# Designing a minibinder against TsaE

A tyrosine set among aspartates and glutamates marks this site on TsaE, a tRNA threonylcarbamoyladenosine biosynthesis protein from Arenimonas. Neighbouring loops offer another tyrosine, a leucine and an arginine. The binder is a helical protein of 66 residues.

Target sequence: MTAHAADSRSPEDTAALAARLAAVCPPGMTVHLHGDLGAGKSTFARAFLQALGVRGAIKSPTYTLIETYALSDGLDAVHMDLYRIADPDEVDYLSLDDYDGRSRVMLVEWPERGEGHIPPADLRIDLAGEGDVRRIRIDARTADGAAWLAASGLNAA

Starting binder: SELDALEYLSGEQRRQVEETVAKMEAALAAGNKKAAKKYYMQLLQITGGDEANRIVFMRIIKRYEQ

Folding the sequences together gives this model.
Amino acid sequence: MTAHAADSRSPEDTAALAARLAAVCPPGMTVHLHGDLGAGKSTFARAFLQALGVRGAIKSPTYTLIETYALSDGLDAVHMDLYRIADPDEVDYLSLDDYDGRSRVMLVEWPERGEGHIPPADLRIDLAGEGDVRRIRIDARTADGAAWLAASGLNAA
Amino acid sequence: SELDALEYLSGEQRRQVEETVAKMEAALAAGNKKAAKKYYMQLLQITGGDEANRIVFMRIIKRYEQ
Repeated sequence: MTAHAADSRSPEDTAALAARLAAVCPPGMTVHLHGDLGAGKSTFARAFLQALGVRGAIKSPTYTLIETYALSDGLDAVHMDLYRIADPDEVDYLSLDDYDGRSRVMLVEWPERGEGHIPPADLRIDLAGEGDVRRIRIDARTADGAAWLAASGLNAA
Repeated sequence: SELDALEYLSGEQRRQVEETVAKMEAALAAGNKKAAKKYYMQLLQITGGDEANRIVFMRIIKRYEQ
């Protein structure tokens, strides 16, 4: 059981899904957020960060490409948005190595723009909007991602 | 020079960018990738991540790739 699919009818539904994953997020996880503009990737990412306990302003990384947040457990949360990346080699200059062993989670929007330069996903999340509804699919890409998804209860039968 | 293509900078920001680019270039010429990445991140902070300026910085960086 390595996948979960749900419809979200509001930003609050999307936020609730993000919060369930964040509540049991193991250290060292990478999440790839796929979807067109307006599909809810940033809504998901902000809610995830808030549920991890990020305090203060959550800045969009649309222009800075990367934002980082210190968590109370001594690890960092990293949020990237690669939509505006100049070319994939720019990712190598975002200092991701500084977070090896120090990151709780890396959230990557538009991961296809950084192909070959970003950590592989433990969870792949696809968001698609149709009218007022967002279809959200979560696929585990690693054994650790599958254990995370199972612990979240989203796959509960 | 490629720095002439930089846009939307105050006089103080332009001075900071020119100084930081010089440091980044010195790090790249010395093979010091860790320092070069640090200076690149400083350039993003100074300029607010503007895409046109980031293209200029990446062109400069690519001159040092092997």

Every structure and binding outcome here is computed, and none is measured. Each step makes one replacement in the best design so far, called the reference.

## Helix 2 of the binder

Problem 1. Should we expect K37->Q, in helix 2, to boost binding?

Solution. Yes, a boost is predicted, and Q37 enters the reference. Like lysine, glutamine hydrogen-bonds to the backbone of target D92 and rests against Y93, though it no longer packs on D92. Meanwhile binder L28 reaches Y93, and binder K34 forms salt bridges with target D97 and D98. The neutral amide may let its neighbours settle more favorably.

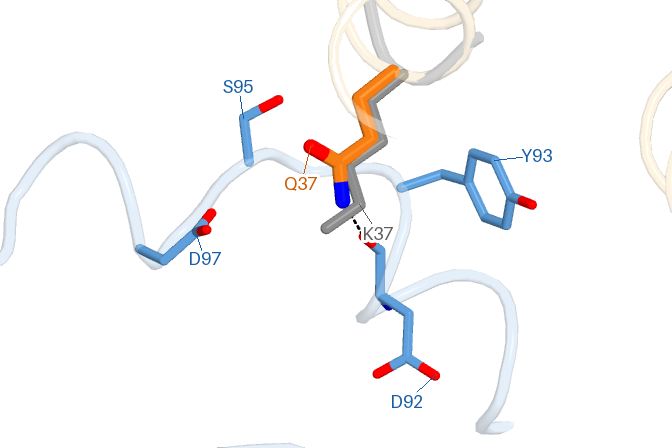
K37->Q near target D92, Y93, S95 and D97, with the old side chain gray, the new one orange and target residues blue. These views use one predicted model apiece and draw its polar contacts as dashes; the description keeps to bonds found in a majority of the models.

Problem 2. What would you expect if K33->Q were applied to the same helix?

Solution. Expect much weaker binding, and the reference stays. K33 lies against target Y93, whereas the glutamine variant has no reliable placement. Lysine's long, positively charged side chain plausibly suits an aromatic ring in acidic surroundings.

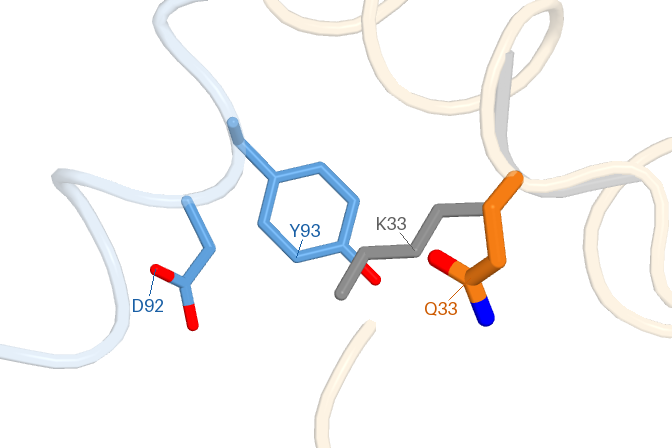
K33->Q laid onto the earlier design's pose, with target D92 and Y93.

## The faces of helices 3 and 2

Problem 3. Is R54->F, in helix 3, predicted to bind less or more avidly than the reference?

Solution. Far less avidly, so it is dropped. R54 packs against target L65 and E90, hydrogen-bonds to the R84 backbone and forms a salt bridge with E90. Phenylalanine could supply packing but none of the polar chemistry, and its pose is uncertain.

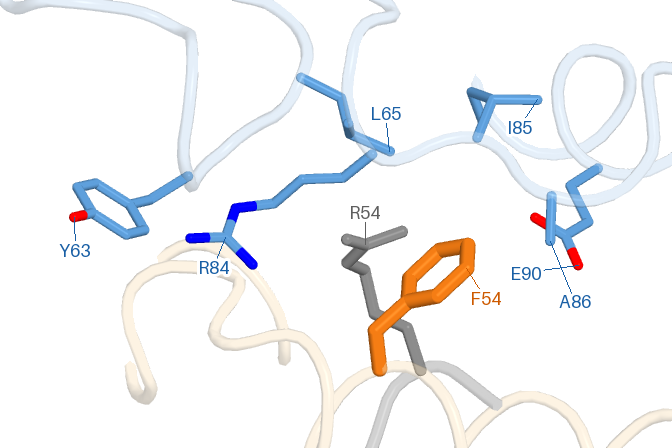
R54->F with target L65, R84, E90 and their neighbours.

Problem 4. Is the R54->Q variant predicted to be worse at binding than the reference?

Solution. Yes, far worse, again without a dependable pose, and R54 stays. Glutamine can donate hydrogen bonds, but it is shorter and has no charge to pair with target E90. Polarity alone seems insufficient.

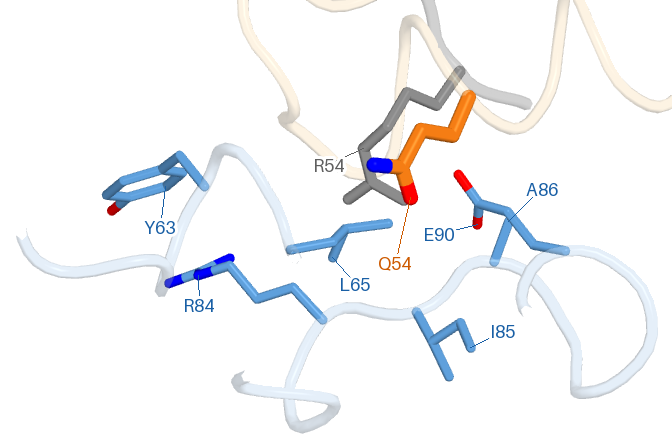
R54->Q laid onto the earlier design's pose, with target L65, R84 and E90 among the residues drawn.

Problem 5. Should the M41->E variant, changed in helix 2, be a poorer binder than the reference?

Solution. Yes, it is predicted to be poorer and is set aside. Methionine covers target L94, while glutamate trades that contact for a hydrogen bond to S95. The bond probably cannot repay the lost hydrophobic packing and the added negative charge near an acidic surface.

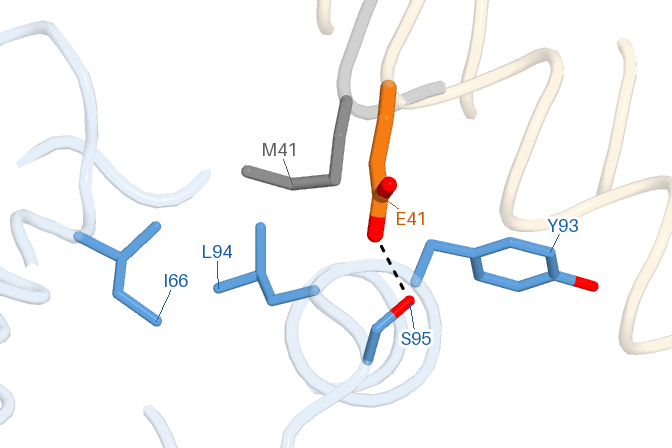
M41->E with target I66, Y93, L94 and S95.

Problem 6. Evaluate I61->F in helix 3: is the forecast better, worse or equivalent?

Solution. A much worse binder is forecast, so I61 remains. Isoleucine sits against target Y93, and phenylalanine yields no convincing complex. Pairing aromatic rings can be favorable, but this space may only fit something smaller.

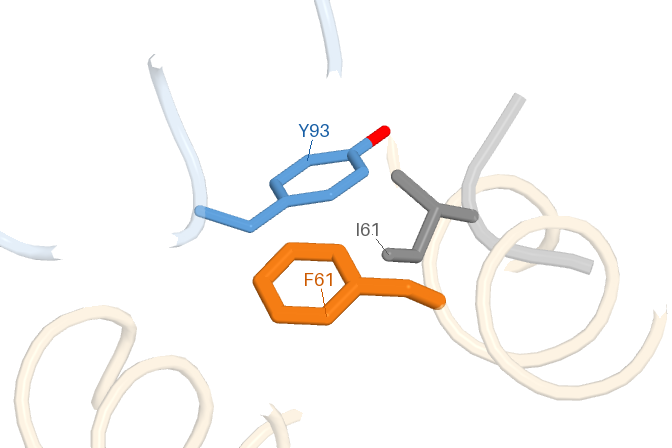
I61->F beside target Y93.

Problem 7. Should we expect R54->K to boost binding?

Solution. No, expect a decline, though a milder one than with phenylalanine or glutamine. The pose is again unreliable, and arginine stays. Keeping the charge seems to help, but lysine lacks the broad guanidinium group that may let R54 engage target E90 and the R84 backbone together.

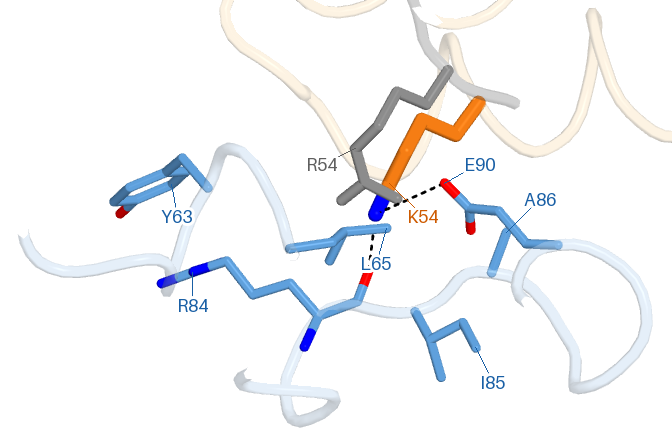
R54->K with target L65, R84, E90 and nearby residues.

Problem 8. What would you expect from Q37->M in helix 2?

Solution. Expect far weaker binding, so Q37 is kept. The methionine variant cannot be placed with confidence. Its side chain might lie against target Y93, but cannot donate the hydrogen bond that glutamine and lysine give the D92 backbone, a likely reason for the drop.

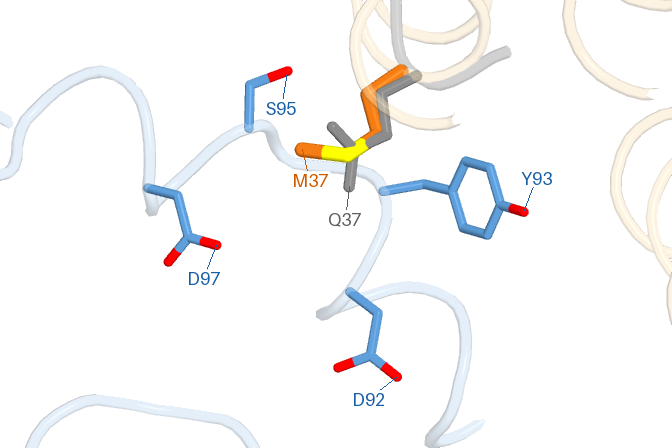
Q37->M with target D92, Y93, S95 and D97.

## An outer loop and the central helices

Problem 9. Is L9->E, in a binder loop, predicted to bind less or more avidly than the reference?

Solution. More avidly, and E9 joins Q37 in the reference. Neither leucine nor glutamate makes a lasting contact with the target, so the contacts do not explain the gain.

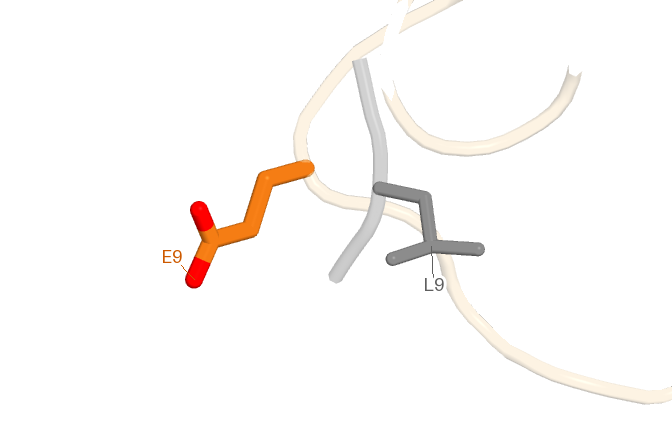
L9->E, with no target residue close enough to be drawn.

Problem 10. Is M58->W, in helix 3, predicted to be worse at binding than the reference?

Solution. Yes, worse, and it is discarded. Methionine rests on target D89 and E90. Tryptophan keeps these, spreads onto A86, D87 and Y93, and hydrogen-bonds to D87, but binder K62 loses its salt bridge with D87. The extra surface may not be worth displacing that charge pair.

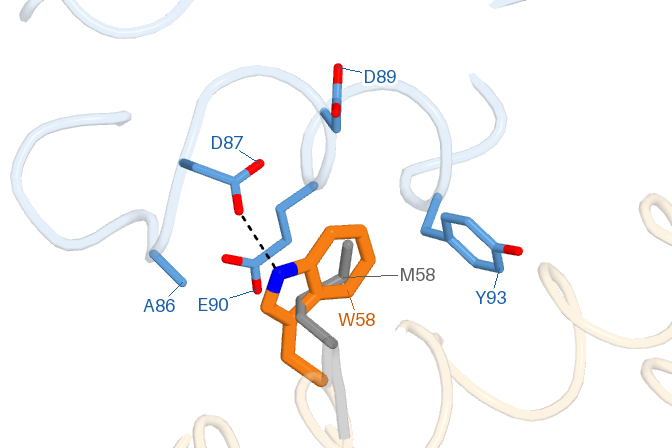
M58->W with target A86, D87, D89, E90 and Y93.

Problem 11. Should A36->I, in helix 2, give a poorer binder than the reference?

Solution. No, the prediction is about equivalent, and A36 stays. Alanine only grazes target Y93. Isoleucine packs against it, and binder M58 now reaches it too. With the ring already well surrounded, further covering apparently adds little.

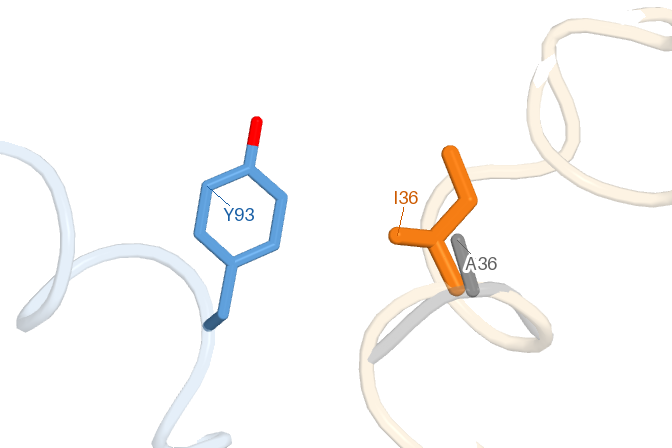
A36->I beside target Y93.

Problem 12. Evaluate Q37->K, a return to the starting residue: is the forecast better, worse or equivalent?

Solution. A worse binder is forecast, so glutamine stays. Lysine keeps the hydrogen bond to the target D92 backbone and the Y93 contact, and packs on D92 again, but binder K34 loses its salt bridge with D97. This echoes step 1 and suggests that position 37 acts partly through K34.

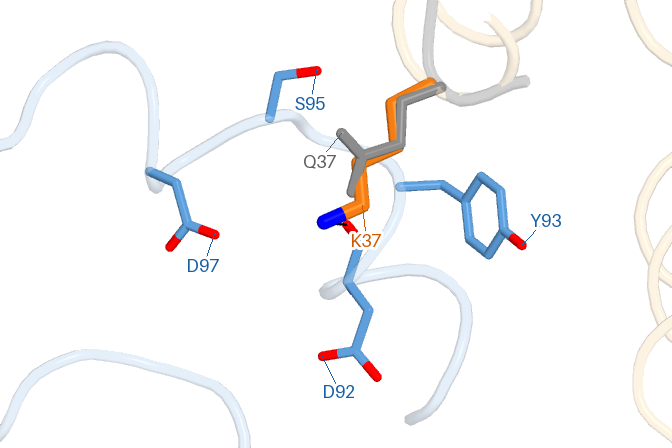
Q37->K with target D92, Y93, S95 and D97.

Problem 13. Should we expect L44->E, in helix 2, to boost binding?

Solution. No, expect a steep decline, with no trustworthy pose, and L44 remains. Leucine only brushes target T64, L65, E90 and L94, yet light contact does not make a position free to change. Glutamate would probably bury a charge beside leucines and repel E90.

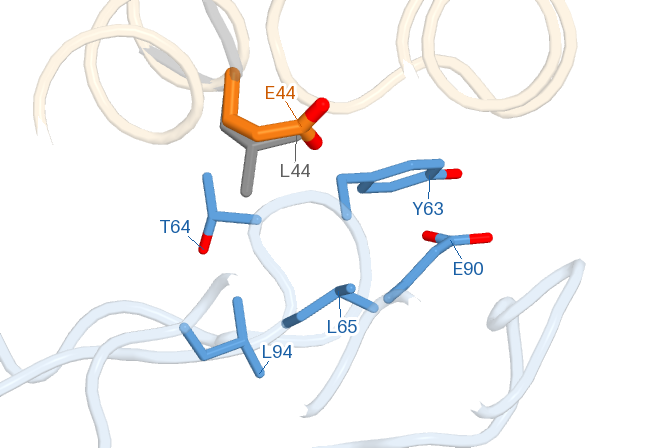
L44->E with target Y63, T64, L65, E90 and L94.

## Around the loop into helix 3, and helices 1 and 2

Problem 14. What would you expect if E51->D were applied to helix 3?

Solution. Expect stronger binding, and D51 enters the reference. E51 pairs with target R84 in the starting design but hardly reaches it by now. Aspartate restores the salt bridge, the binder's G49 backbone hydrogen-bonds to R84, and binder K62 packs on target D89. The shorter acid seems to hold R84 nearer the binder, outweighing that arginine's new closeness to the like-charged binder R54.

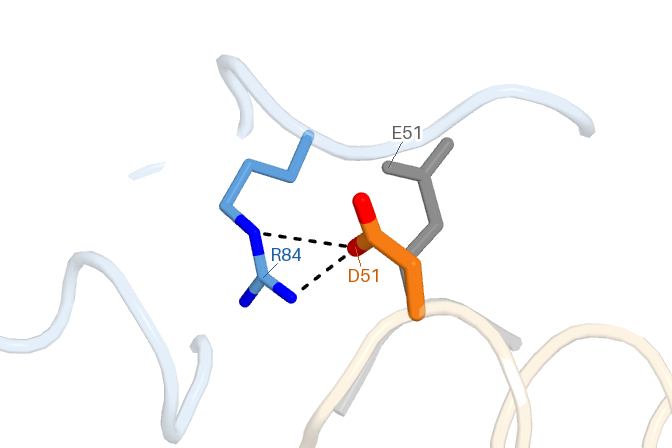
E51->D beside target R84.

Problem 15. Is K33->W, in helix 2, predicted to bind less or more avidly than the reference?

Solution. Far less avidly, so K33 stays. Lysine's contact with target Y93 gives way to an unresolved pose. Since glutamine also fares badly, bulk alone is an unlikely explanation. Both replacements remove a flexible, positively charged side chain.

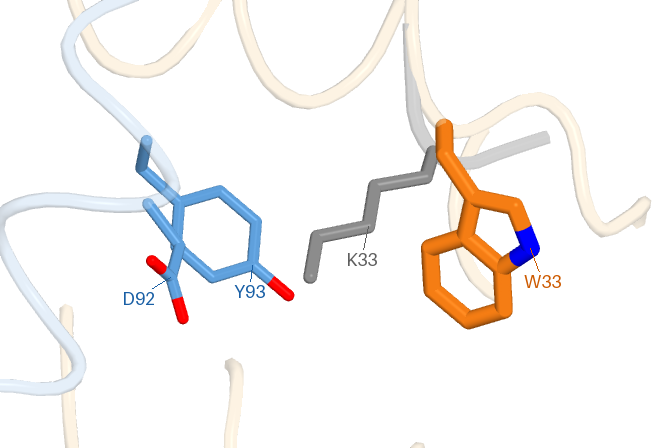
K33->W with target D92 and Y93.

Problem 16. Is G49->W, in the loop before helix 3, predicted to be worse at binding than the reference?

Solution. No, it is predicted to be better and is carried forward. The backbone hydrogen bond to target R84 survives, and another forms to Y63. Tryptophan packs against Y63 and T64 and hydrogen-bonds to the T64 backbone. Binder D50 also bonds to Y63, although K62 stops packing on D89. The ring probably helps by claiming surface that glycine leaves unused.

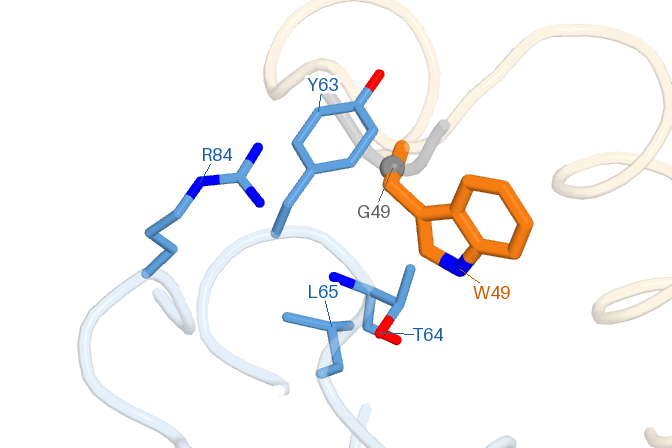
G49->W with target Y63, T64, L65 and R84.

Problem 17. Should G11->P, in helix 1, give a poorer binder than the reference?

Solution. No, expect roughly equivalent binding, and G11 is retained. Proline restricts the backbone, but neither residue has a persistent contact with the target.

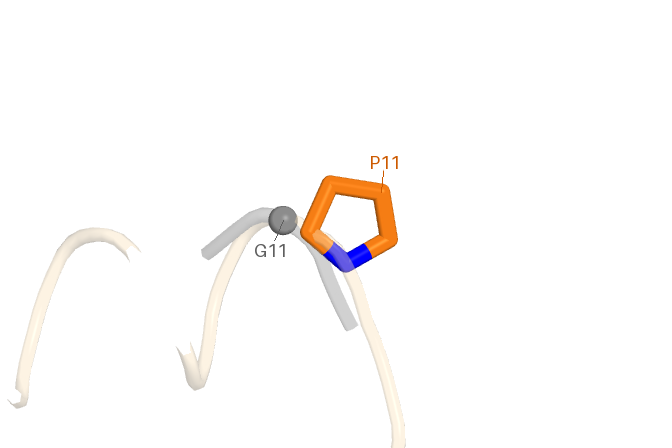
G11->P, with no target residue near enough to be drawn.

## The whole interface

The best design carries K37->Q, L9->E, E51->D and G49->W. It is predicted to bind far better than the start, with a confidently modelled interface.

Final binder: SELDALEYESGEQRRQVEETVAKMEAALAAGNKKAAQKYYMQLLQITGWDDANRIVFMRIIKRYEQ

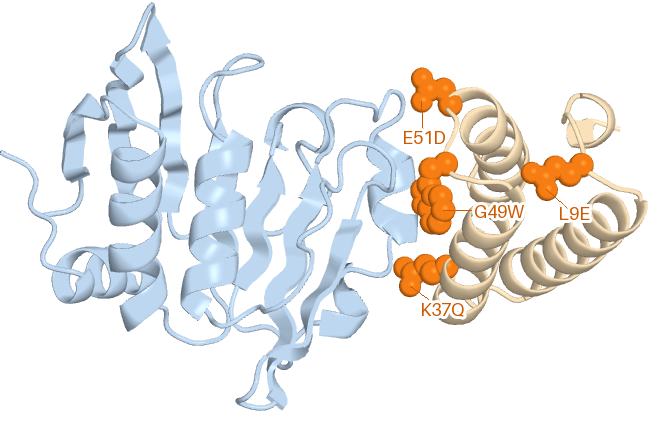
The final complex, with the target pale blue, the binder pale orange and side chains that differ from the start as orange spheres.

What does this target want? Around its Y93, the predictions favor binder L28, K33, Q37, Y40 and I61, with lysine at 33, a neutral hydrogen-bond donor at 37 and a compact hydrophobe at 61. Near target L94 they favor nonpolar M41 and L44.

For the target's acids, the modelled partners are K34 for D97 and D98, K62 for D87 and D89, and R54 and Y40 for E90, with M58 lying over D89 and E90. Arginine is preferred at 54 to everything else tried. At the target's loops, the predictions favor a short acid at 51 for R84 and tryptophan at 49 for Y63 and T64. They also favor E9, for reasons the contacts do not reveal.

They disfavor acids at 41 and 44, large aromatics at 33, 54, 58 and 61, and the loss of positive charge at 33 or 54. Added bulk appears useful where it reaches uncovered target surface, and neutral or costly where the binder already fits.